# Exploring a nanobody's interface with Immunity protein 51

The target is Immunity protein 51 from Actinomycetes, or possibly one domain of it: MPFLVVERDQFVARFPASPADDLEQLEDQDFYVTLTGGPTYYATVMTLGAIDAALRRWAVTGEAAGGRYFFTTDLVITPRPGLTAMIDAIEGLVREGEIGGACQVIPDPT

The starting binder is a nanobody: QVQLVESGGGLVQPGRSLRLSCAASGYLFRRQFMAWYRQAPGKQRELVASIQARGSANYADSVKGRFTISRDNGKNTVYLQMNSLKPEDTAVYYCNVVLYDYWGQGTQVTVSS

The predicted pose of the binder on its target:
């Protein structure tokens, strides 16, 4: 499955999604963000609603001690769903030089 | 940097089930977008199912409702549960780390009377 790709002046963001998905309803999305010249970061972008939904699901499945906590590295929270809001947040982190403190570096894609 | 080993294939009758496993190695497995592909003799390799790091899944139309992809990040393993198998599901099934284009050796699934 190909990644969908969004290009900006300072980075390229790759994210797994189907063309059939409603991209402006996304609430929980992984991104692979490659800065011009490197490096590449992994980012998880979620709404508060998506975090709540995960905690409720884990209360049933037993993950995270039955939803007793939410923890992930590389988390960016947006107040609104959708690809536009998520990319704007990533772009803000890149422009402010904050993505390296927020997100894990991963090997650049081939 | 990532090694992928598929298992669980075999010969089964139509209508039966199989569960494939893909054992992966690597410190960053929990951040990887993973996929299952299949290739029948004489055909192009095709996407079957994919799963994001935190478990969001997508499926080819031909397998929706019959196959389920899942992952256990604690075991660095991706699974493909294949129910209601049909002869057209016969193929070698490959595990793939999509971002880096890493592939396993494949496991054969044969659905025949």
């Amino acid at each position: 499955m190909p990644f969908l790709v969004v290009e900006r002046d300072q980075f390229v963001a790759r994210f797994p999604a189907s063309p059939a998905d409603d991209l402006e309803q996304l609430e929980d999305q992984d991104f692979y963000v490659t800065l011009t010249g490197g490096p590449t970061y992994y980012a998880t972008v979620m709404t508060l609603g998506a975090i709540d939904a995960a905690l409720r699901r884990w209360a049933v499945t037993g993950e995270a001690a039955g939803g007793r906590y939410f923890f992930t590295t590389d988390l960016v929270i947006t107040p609104r769903p959708g690809l536009t809001a998520m990319i704007d947040a990533i772009e803000g982190l890149v422009r402010e030089g904050e993505i390296g403190g927020a997100c894990q570096v991963i090997p650049d894609p081939t | 940097q990532v090694q992928l080993v598929e298992s669980g294939g075999g010969l089964v009758q139509p209508g039966r089930s199989l569960r494939l496993s893909c054992a992966a190695s690597g410190y960053l497995f929990r951040r990887q977008f993973m996929a299952w592909y299949r290739q029948a003799p004489g055909k192009q390799r095709e996407l079957v199912a994919s799963i994001q790091a935190r478990g969001s899944a997508n499926y080819a139309d031909s397998v929706k409702g019959r196959f389920t992809i899942s992952r256990d990040n604690g075991k660095n393993t991706v699974y493909l549960q294949m129910n209601s198998l049909k002869p057209e599901d016969t193929a070698v099934y490959y595990c793939n780390v999509v971002l880096y284009d890493y592939w396993g050796q494949g496991t054969q699934v044969t659905v025949s009377s």

The site centres on the target's strands and neighbouring loops. Of the nanobody's three binding loops, CDR1 meets target Tyr32, Tyr42 and Asp74, CDR2 lies against Asp30, Thr44 and Met46, and CDR3 covers Phe3, Pro107 and Pro109. Numbering is sequential along each chain, with no antibody scheme applied.

All structures and outcomes here are computed predictions, not measurements. Each candidate is built from the best design so far, called the reference, and compared with it.

## Gln32Leu

Gln32 in CDR1 only grazes target Tyr32, so does Gln32Leu matter? The candidate is predicted to bind better and becomes the reference.

Leucine makes just as little contact, leaving the gain without a direct explanation. Elsewhere, binder Ala53 and Tyr100 gain packing while Tyr37 and Gln52 lose hydrogen bonds, so the loops may settle differently.

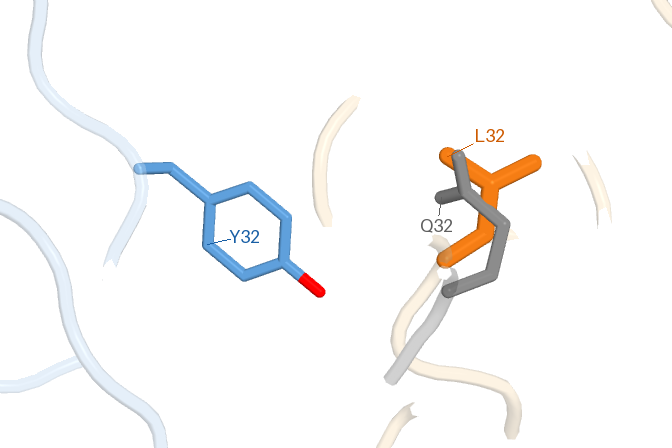
Gln32Leu beside target Tyr32, with the old side chain gray, the new one orange and the target blue. The close-ups each come from a single predicted structure, whose polar contacts are dashed; the text counts only contacts that most of the models share.

## Leu99Arg

Leu99 in CDR3 nestles among target Phe3, Tyr32 and Pro109. What does Leu99Arg do? Predicted affinity falls sharply, and the leucine stays.

The nanobody docks differently, with arginine reaching target Tyr42, Asp74 and Gln104. It forms a salt bridge there, but its charge probably suits the original hydrophobic patch poorly.

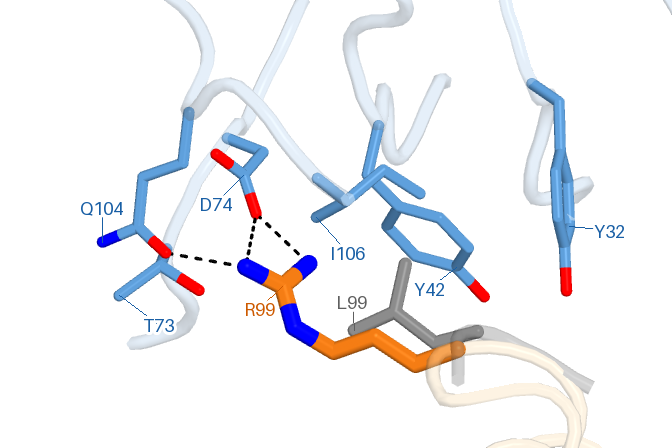
Leu99Arg near target Tyr42, Asp74 and Gln104, with the old binder laid onto the new pose.

## Phe33Tyr and Ala53Arg

Phe33 in CDR1 touches target Phe3, Pro16 and Tyr32, while Ala53 in CDR2 touches Tyr42 and bonds through its backbone to Asp30. How do Phe33Tyr and Ala53Arg fare together? The result is expected to be a far weaker binder and is dropped.

No reliable binding arrangement emerges. Either larger side chain could crowd the interface, but their effects cannot be separated.

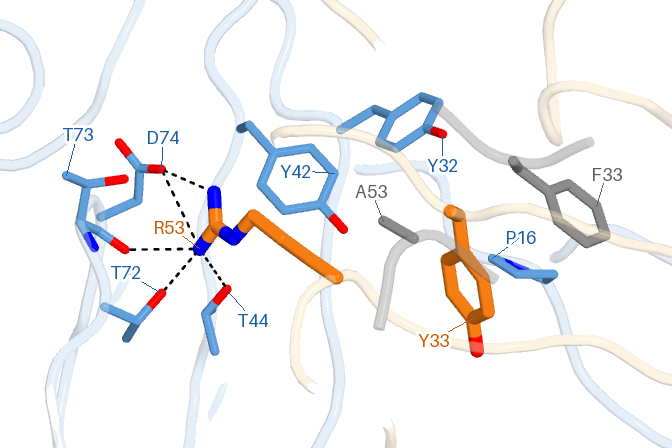
Phe33Tyr and Ala53Arg with target Pro16, Tyr32 and Tyr42.

## Ser50Leu

Ser50 in CDR2 scarcely reaches target Met1. What follows from Ser50Leu? This candidate is predicted to bind worse, so the reference stands.

Leucine meets target Pro2, Phe3 and Pro16, but binder Arg31 and Ala53 lose their backbone hydrogen bonds to target Tyr32 and Asp30. The added bulk may push the loops out of alignment.

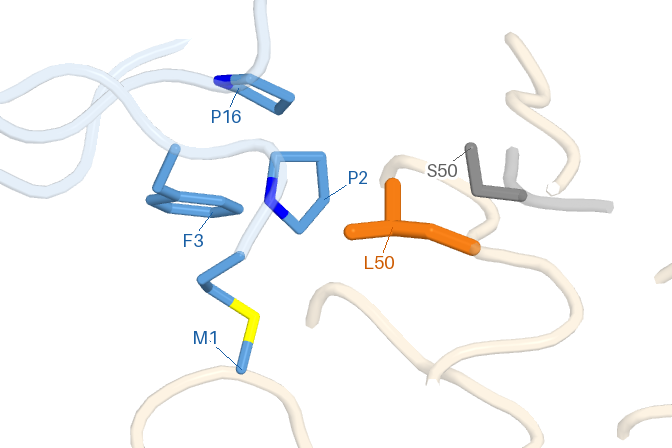
Ser50Leu with target Met1, Pro2, Phe3 and Pro16.

## Arg30Pro, Arg54Tyr and Leu99Asp

Arg30 in CDR1 hydrogen-bonds to target Thr73, Arg54 in CDR2 pairs with Asp28 and rests on Thr44 and Met46, and binder Leu99 occupies its hydrophobic patch. What comes of Arg30Pro, Arg54Tyr and Leu99Asp? Predicted affinity falls steeply, and none is kept.

In a shifted pose, tyrosine reaches target Trp58, Phe70 and Thr72, while proline makes no lasting contact. Aspartate pairs with target Arg14 but remains among hydrophobic residues, one possible cost among several.

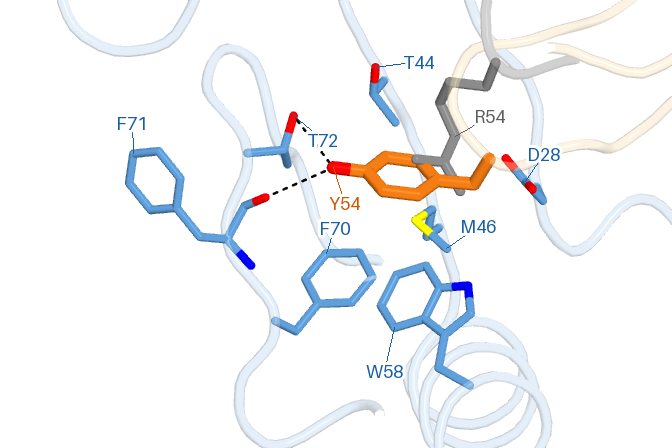
Arg54Tyr among target Thr44, Met46, Trp58, Phe70 and Thr72.

## Arg54His and Val98Gly

Binder Arg54 again starts against target Asp28, Thr44 and Met46, and Val98 in CDR3 leans on target Phe3. What about Arg54His with Val98Gly? Predicted affinity rises, and both enter the reference.

Histidine gives up the salt bridge but hydrogen-bonds to target Thr72 and, through its backbone, Arg57. Glycine hardly touches Phe3. The compact polar ring may fit better, or glycine may relax CDR3; neither is tested alone.

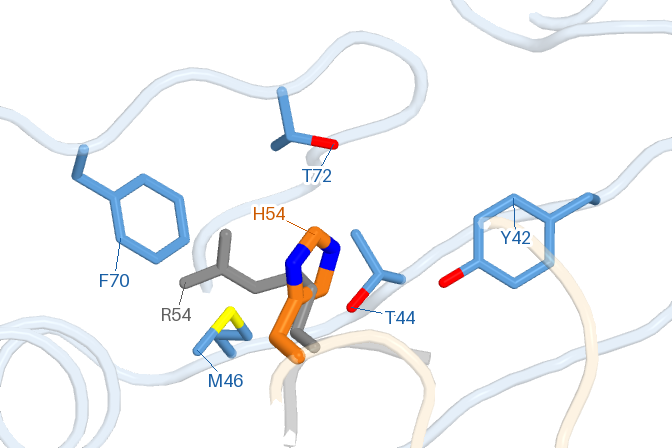
Arg54His near target Thr44, Met46 and Thr72, with the old binder laid onto the new pose.

## Arg30Asp, Ala53Pro and Gly55Pro

Binder Arg30 and Ala53 bond to target Thr73 and Asp30 respectively, and Gly55 in CDR2 brushes target Arg57. Where do Arg30Asp, Ala53Pro and Gly55Pro lead? The candidate is predicted to bind far worse and is set aside.

Its placement on the target is uncertain. Proline restricts the backbone and cannot donate a hydrogen bond, so CDR2 may be distorted, though the charge reversal could also contribute.

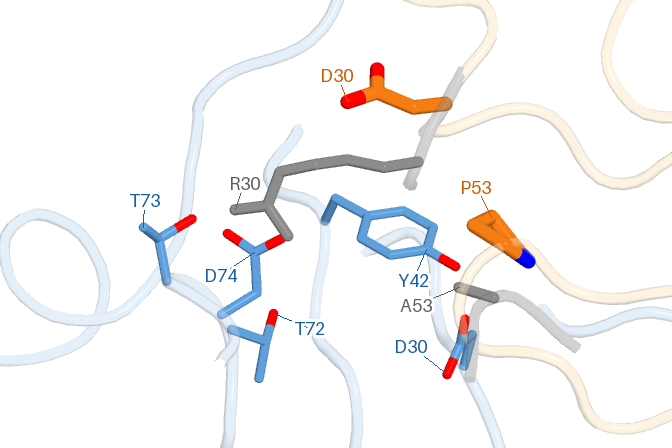
Ala53Pro and Arg30Asp with target Asp30, Thr73 and Asp74.

## Arg31Tyr

Arg31 in CDR1 forms a salt bridge with target Asp74 and a hydrogen bond with Thr73. What is the effect of Arg31Tyr? Predicted affinity is essentially unchanged, and the reference keeps arginine.

Tyrosine loses those links but preserves the backbone bond to target Tyr32 and the packing against Tyr42 and Gln104. These shared contacts may matter more than the charge.

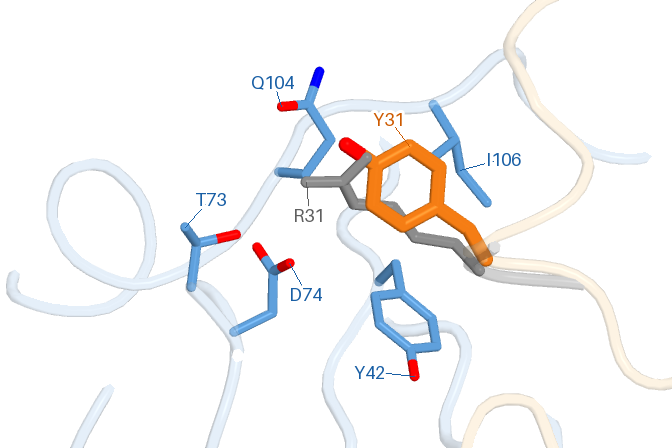
Arg31Tyr with target Tyr42, Thr73, Asp74 and Gln104.

## Tyr100Asp

Tyr100 in CDR3 lies against target Pro107 and Pro109, hydrogen-bonding to the former's backbone. How does Tyr100Asp compare? It is expected to be a much weaker binder, so tyrosine remains.

The prediction finds no convincing pose. Aromatic rings sit well against prolines, and a short, charged side chain probably cannot replace that surface.

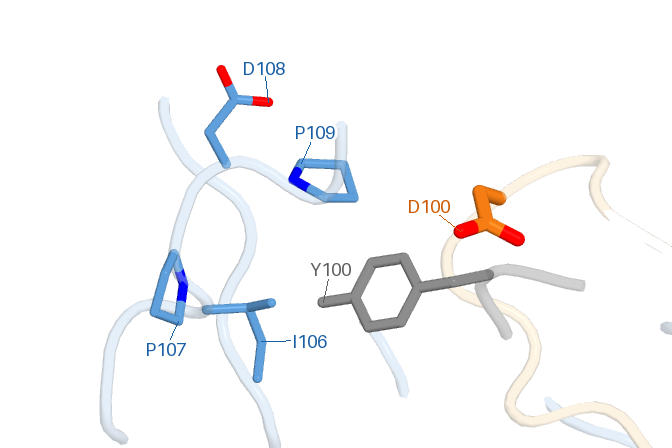
Tyr100Asp beside target Pro107, Asp108 and Pro109.

## Gly55Asp

Binder Gly55 has only a glancing contact with target Arg57. What happens with Gly55Asp? There is a large fall in predicted affinity, and the substitution is discarded.

Aspartate lands near target Glu63, and binder His54 loses its backbone bond to Arg57. Repulsion between the acids likely outweighs any attraction to the arginine.

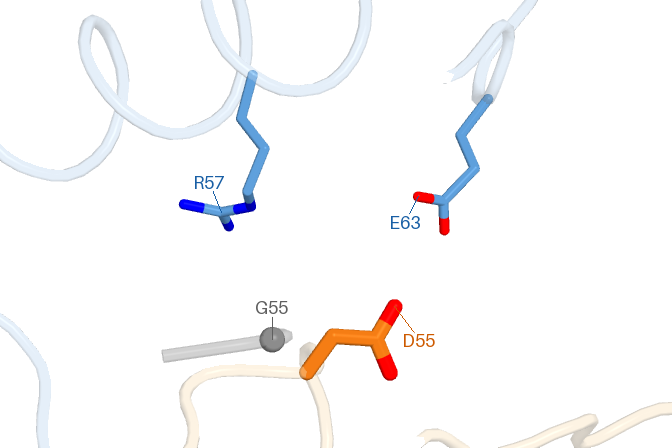
Gly55Asp with target Arg57 and Glu63.

## Tyr27Arg, Ser50Gly and Gly55Asn

Tyr27 in CDR1 and Ser50 and Gly55 in CDR2 merely skim target Pro107, Met1 and Arg57 respectively. What do Tyr27Arg, Ser50Gly and Gly55Asn change? Together they are predicted to bind better, giving a new reference.

Asparagine lies against target Arg57 and makes a backbone hydrogen bond to it, while binder His54 loses its own. The new arginine and glycine make little contact, so asparagine is a plausible, though unproven, source of the gain.

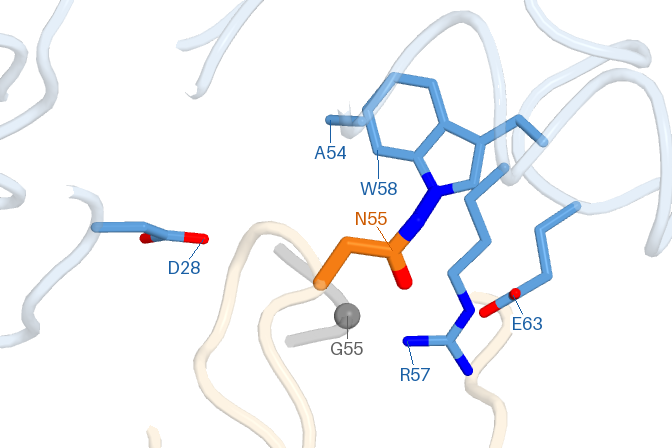
Gly55Asn near target Arg57, Trp58 and Glu63.

## Asn55Thr

With binder Asn55 now resting on Arg57 in the target's helix, what does Asn55Thr bring? The candidate is expected to be a stronger binder and takes over as the reference.

Threonine retains the backbone bond, adds hydrogen bonds to target Arg57 and Trp58, and packs against both and Glu63. Binder His54 also reaches Trp58. A small, neutral side chain offering both a hydroxyl and a methyl group seems to suit this mixed surface.

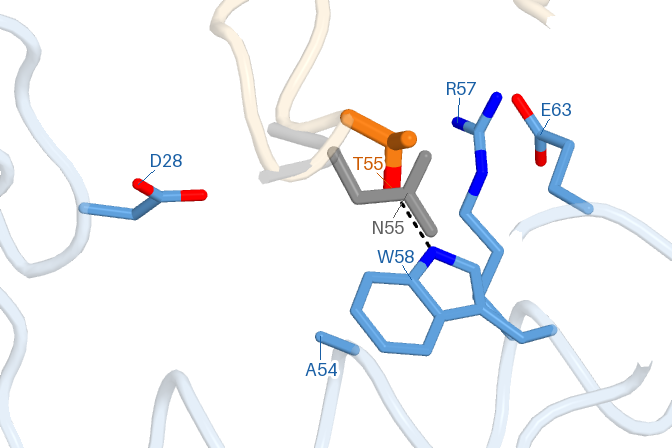
Asn55Thr with target Arg57, Trp58 and Glu63.

## Phe33Ile, Asn58Thr and Leu99Phe

Binder Phe33 contacts target Met1, Pro16 and Tyr32, Asn58 in CDR2 touches Met1, and binder Leu99 sits among Phe3, Tyr32 and Pro109. How do Phe33Ile, Asn58Thr and Leu99Phe perform? Predicted affinity falls a long way, leaving the reference unchanged.

Isoleucine and phenylalanine both broaden their contacts, but threonine lets go of Met1, and binder His54 loses target Trp58 and Phe70. Repacking one region may disturb another, although no single substitution can be blamed.

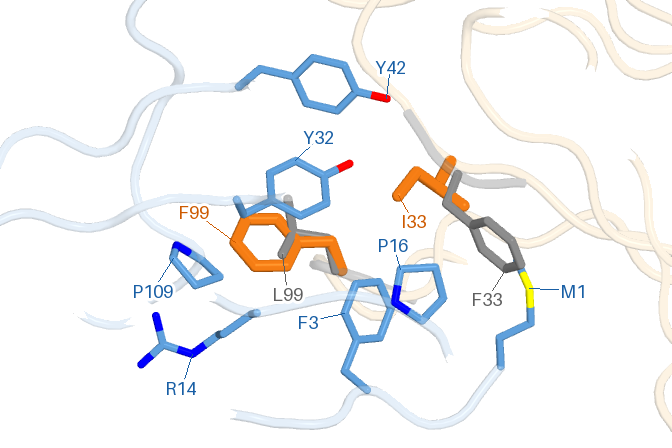
Phe33Ile and Leu99Phe among target Phe3, Pro16, Tyr32 and Pro109.

## His54Asn

Binder His54 hydrogen-bonds to target Thr44 and Thr72 and fits against Met46, Trp58 and Phe70. What does His54Asn do here? It is predicted to bind worse, and histidine is retained.

Asparagine keeps both hydrogen bonds and the Met46 contact but loses the aromatic neighbours, and binder Thr55 loosens its hold on the helix. The ring's packing therefore appears to count too.

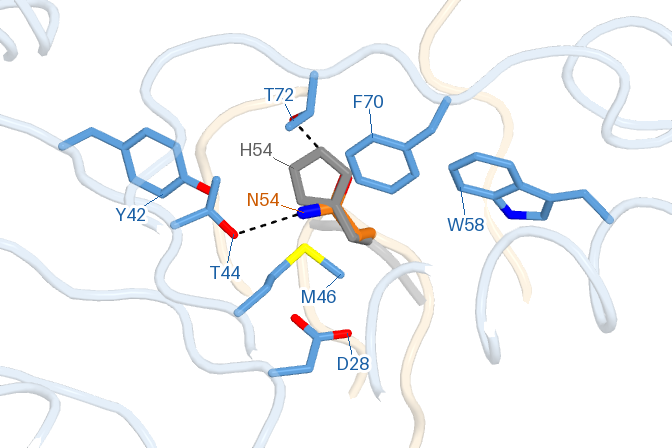
His54Asn with target Thr44, Met46, Trp58, Phe70 and Thr72.

## Leu32Ile and Leu99Tyr

Binder Leu32 lightly touches target Asp30 and Tyr32, while binder Leu99 meets Phe3, Tyr32 and Pro109. What results from Leu32Ile with Leu99Tyr? A far weaker binder is expected, and neither is carried forward.

Tyrosine keeps leucine's partners and isoleucine packs against target Tyr32, but binder Arg31 loses its backbone bond to Tyr32 and its contact with Tyr42. Either change in shape could be displacing CDR1.

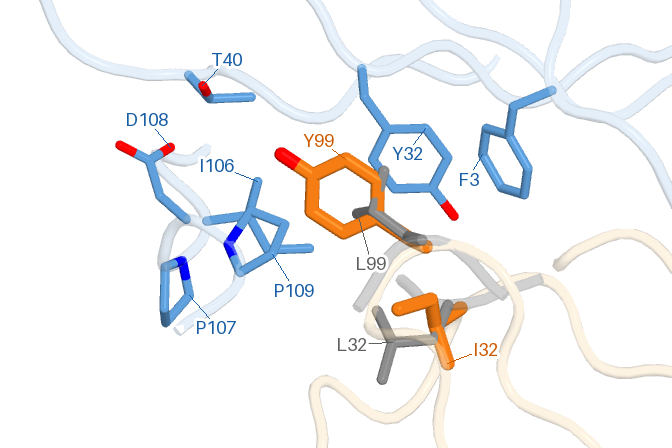
Leu99Tyr and Leu32Ile with target Phe3, Tyr32 and Pro109.

## Gln52Asn

Gln52 in CDR2 lies along target Gln29 and Asp30, hydrogen-bonding to the Asp30 backbone. Does Gln52Asn, one carbon shorter, make a difference? Predicted affinity falls heavily, so glutamine stays.

Asparagine bonds to target Asp28 instead, and binder Thr55 loses hydrogen bonds to Arg57 and Trp58. Glutamine's reach probably helps position the whole loop.

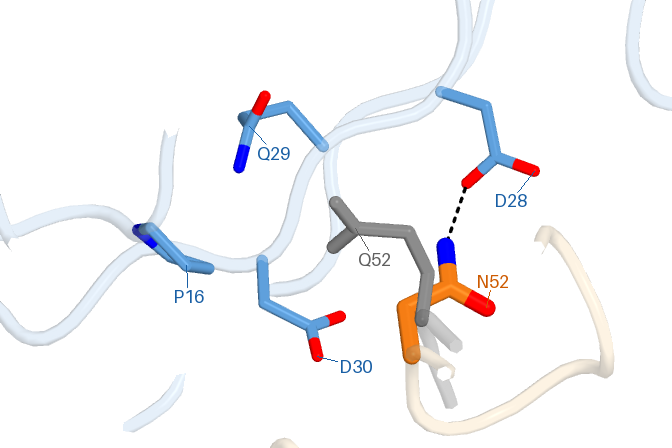
Gln52Asn beside target Asp28, Gln29 and Asp30.

## The resulting design

The best design comes from the Asn55Thr candidate and is predicted to bind far better than the start, with a confidently modelled interface. It carries Tyr27Arg, Gln32Leu, Ser50Gly, Arg54His, Gly55Thr and Val98Gly.

Its sequence is: QVQLVESGGGLVQPGRSLRLSCAASGRLFRRLFMAWYRQAPGKQRELVAGIQAHTSANYADSVKGRFTISRDNGKNTVYLQMNSLKPEDTAVYYCNVGLYDYWGQGTQVTVSS

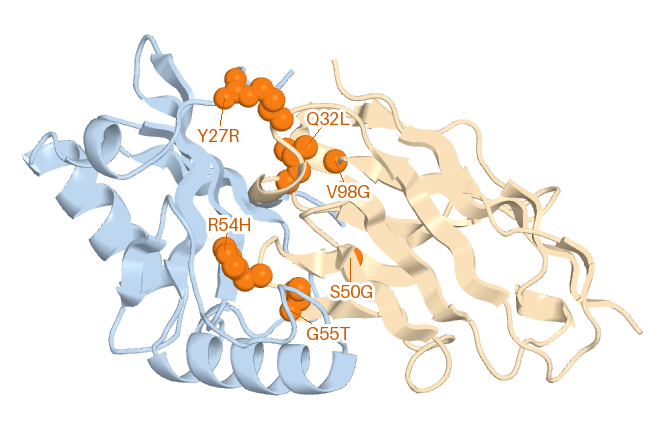
The final complex, with the target pale blue, the binder pale orange and side chains that differ from the start as orange spheres.

## What this target wants from a binder

In CDR2, the predictions favor glutamine's length at 52 to reach target Asp30, and histidine at 54 to combine hydrogen bonds with ring packing. At 55 they favor a small, neutral, polar residue, threonine above all, against target Arg57 and Trp58.

In CDR3, they favor leucine at 99 on the hydrophobic patch and tyrosine at 100 against the target's prolines. Backbone hydrogen bonds from binder positions 31, 33 and 53 to target Tyr32 and Asp30 appear to anchor the centre, with either arginine or tyrosine acceptable at 31.

The predictions disfavor aspartate at 55 or 100, arginine at 99, bulk at 50 and shortening at 52. Aromatics at 99, prolines in CDR2 and replacements for binder Phe33 or Ala53 also look risky, though they appear only in combinations. Added contacts tend to bring no predicted benefit when they dislodge the central backbone bonds or the packing around binder His54.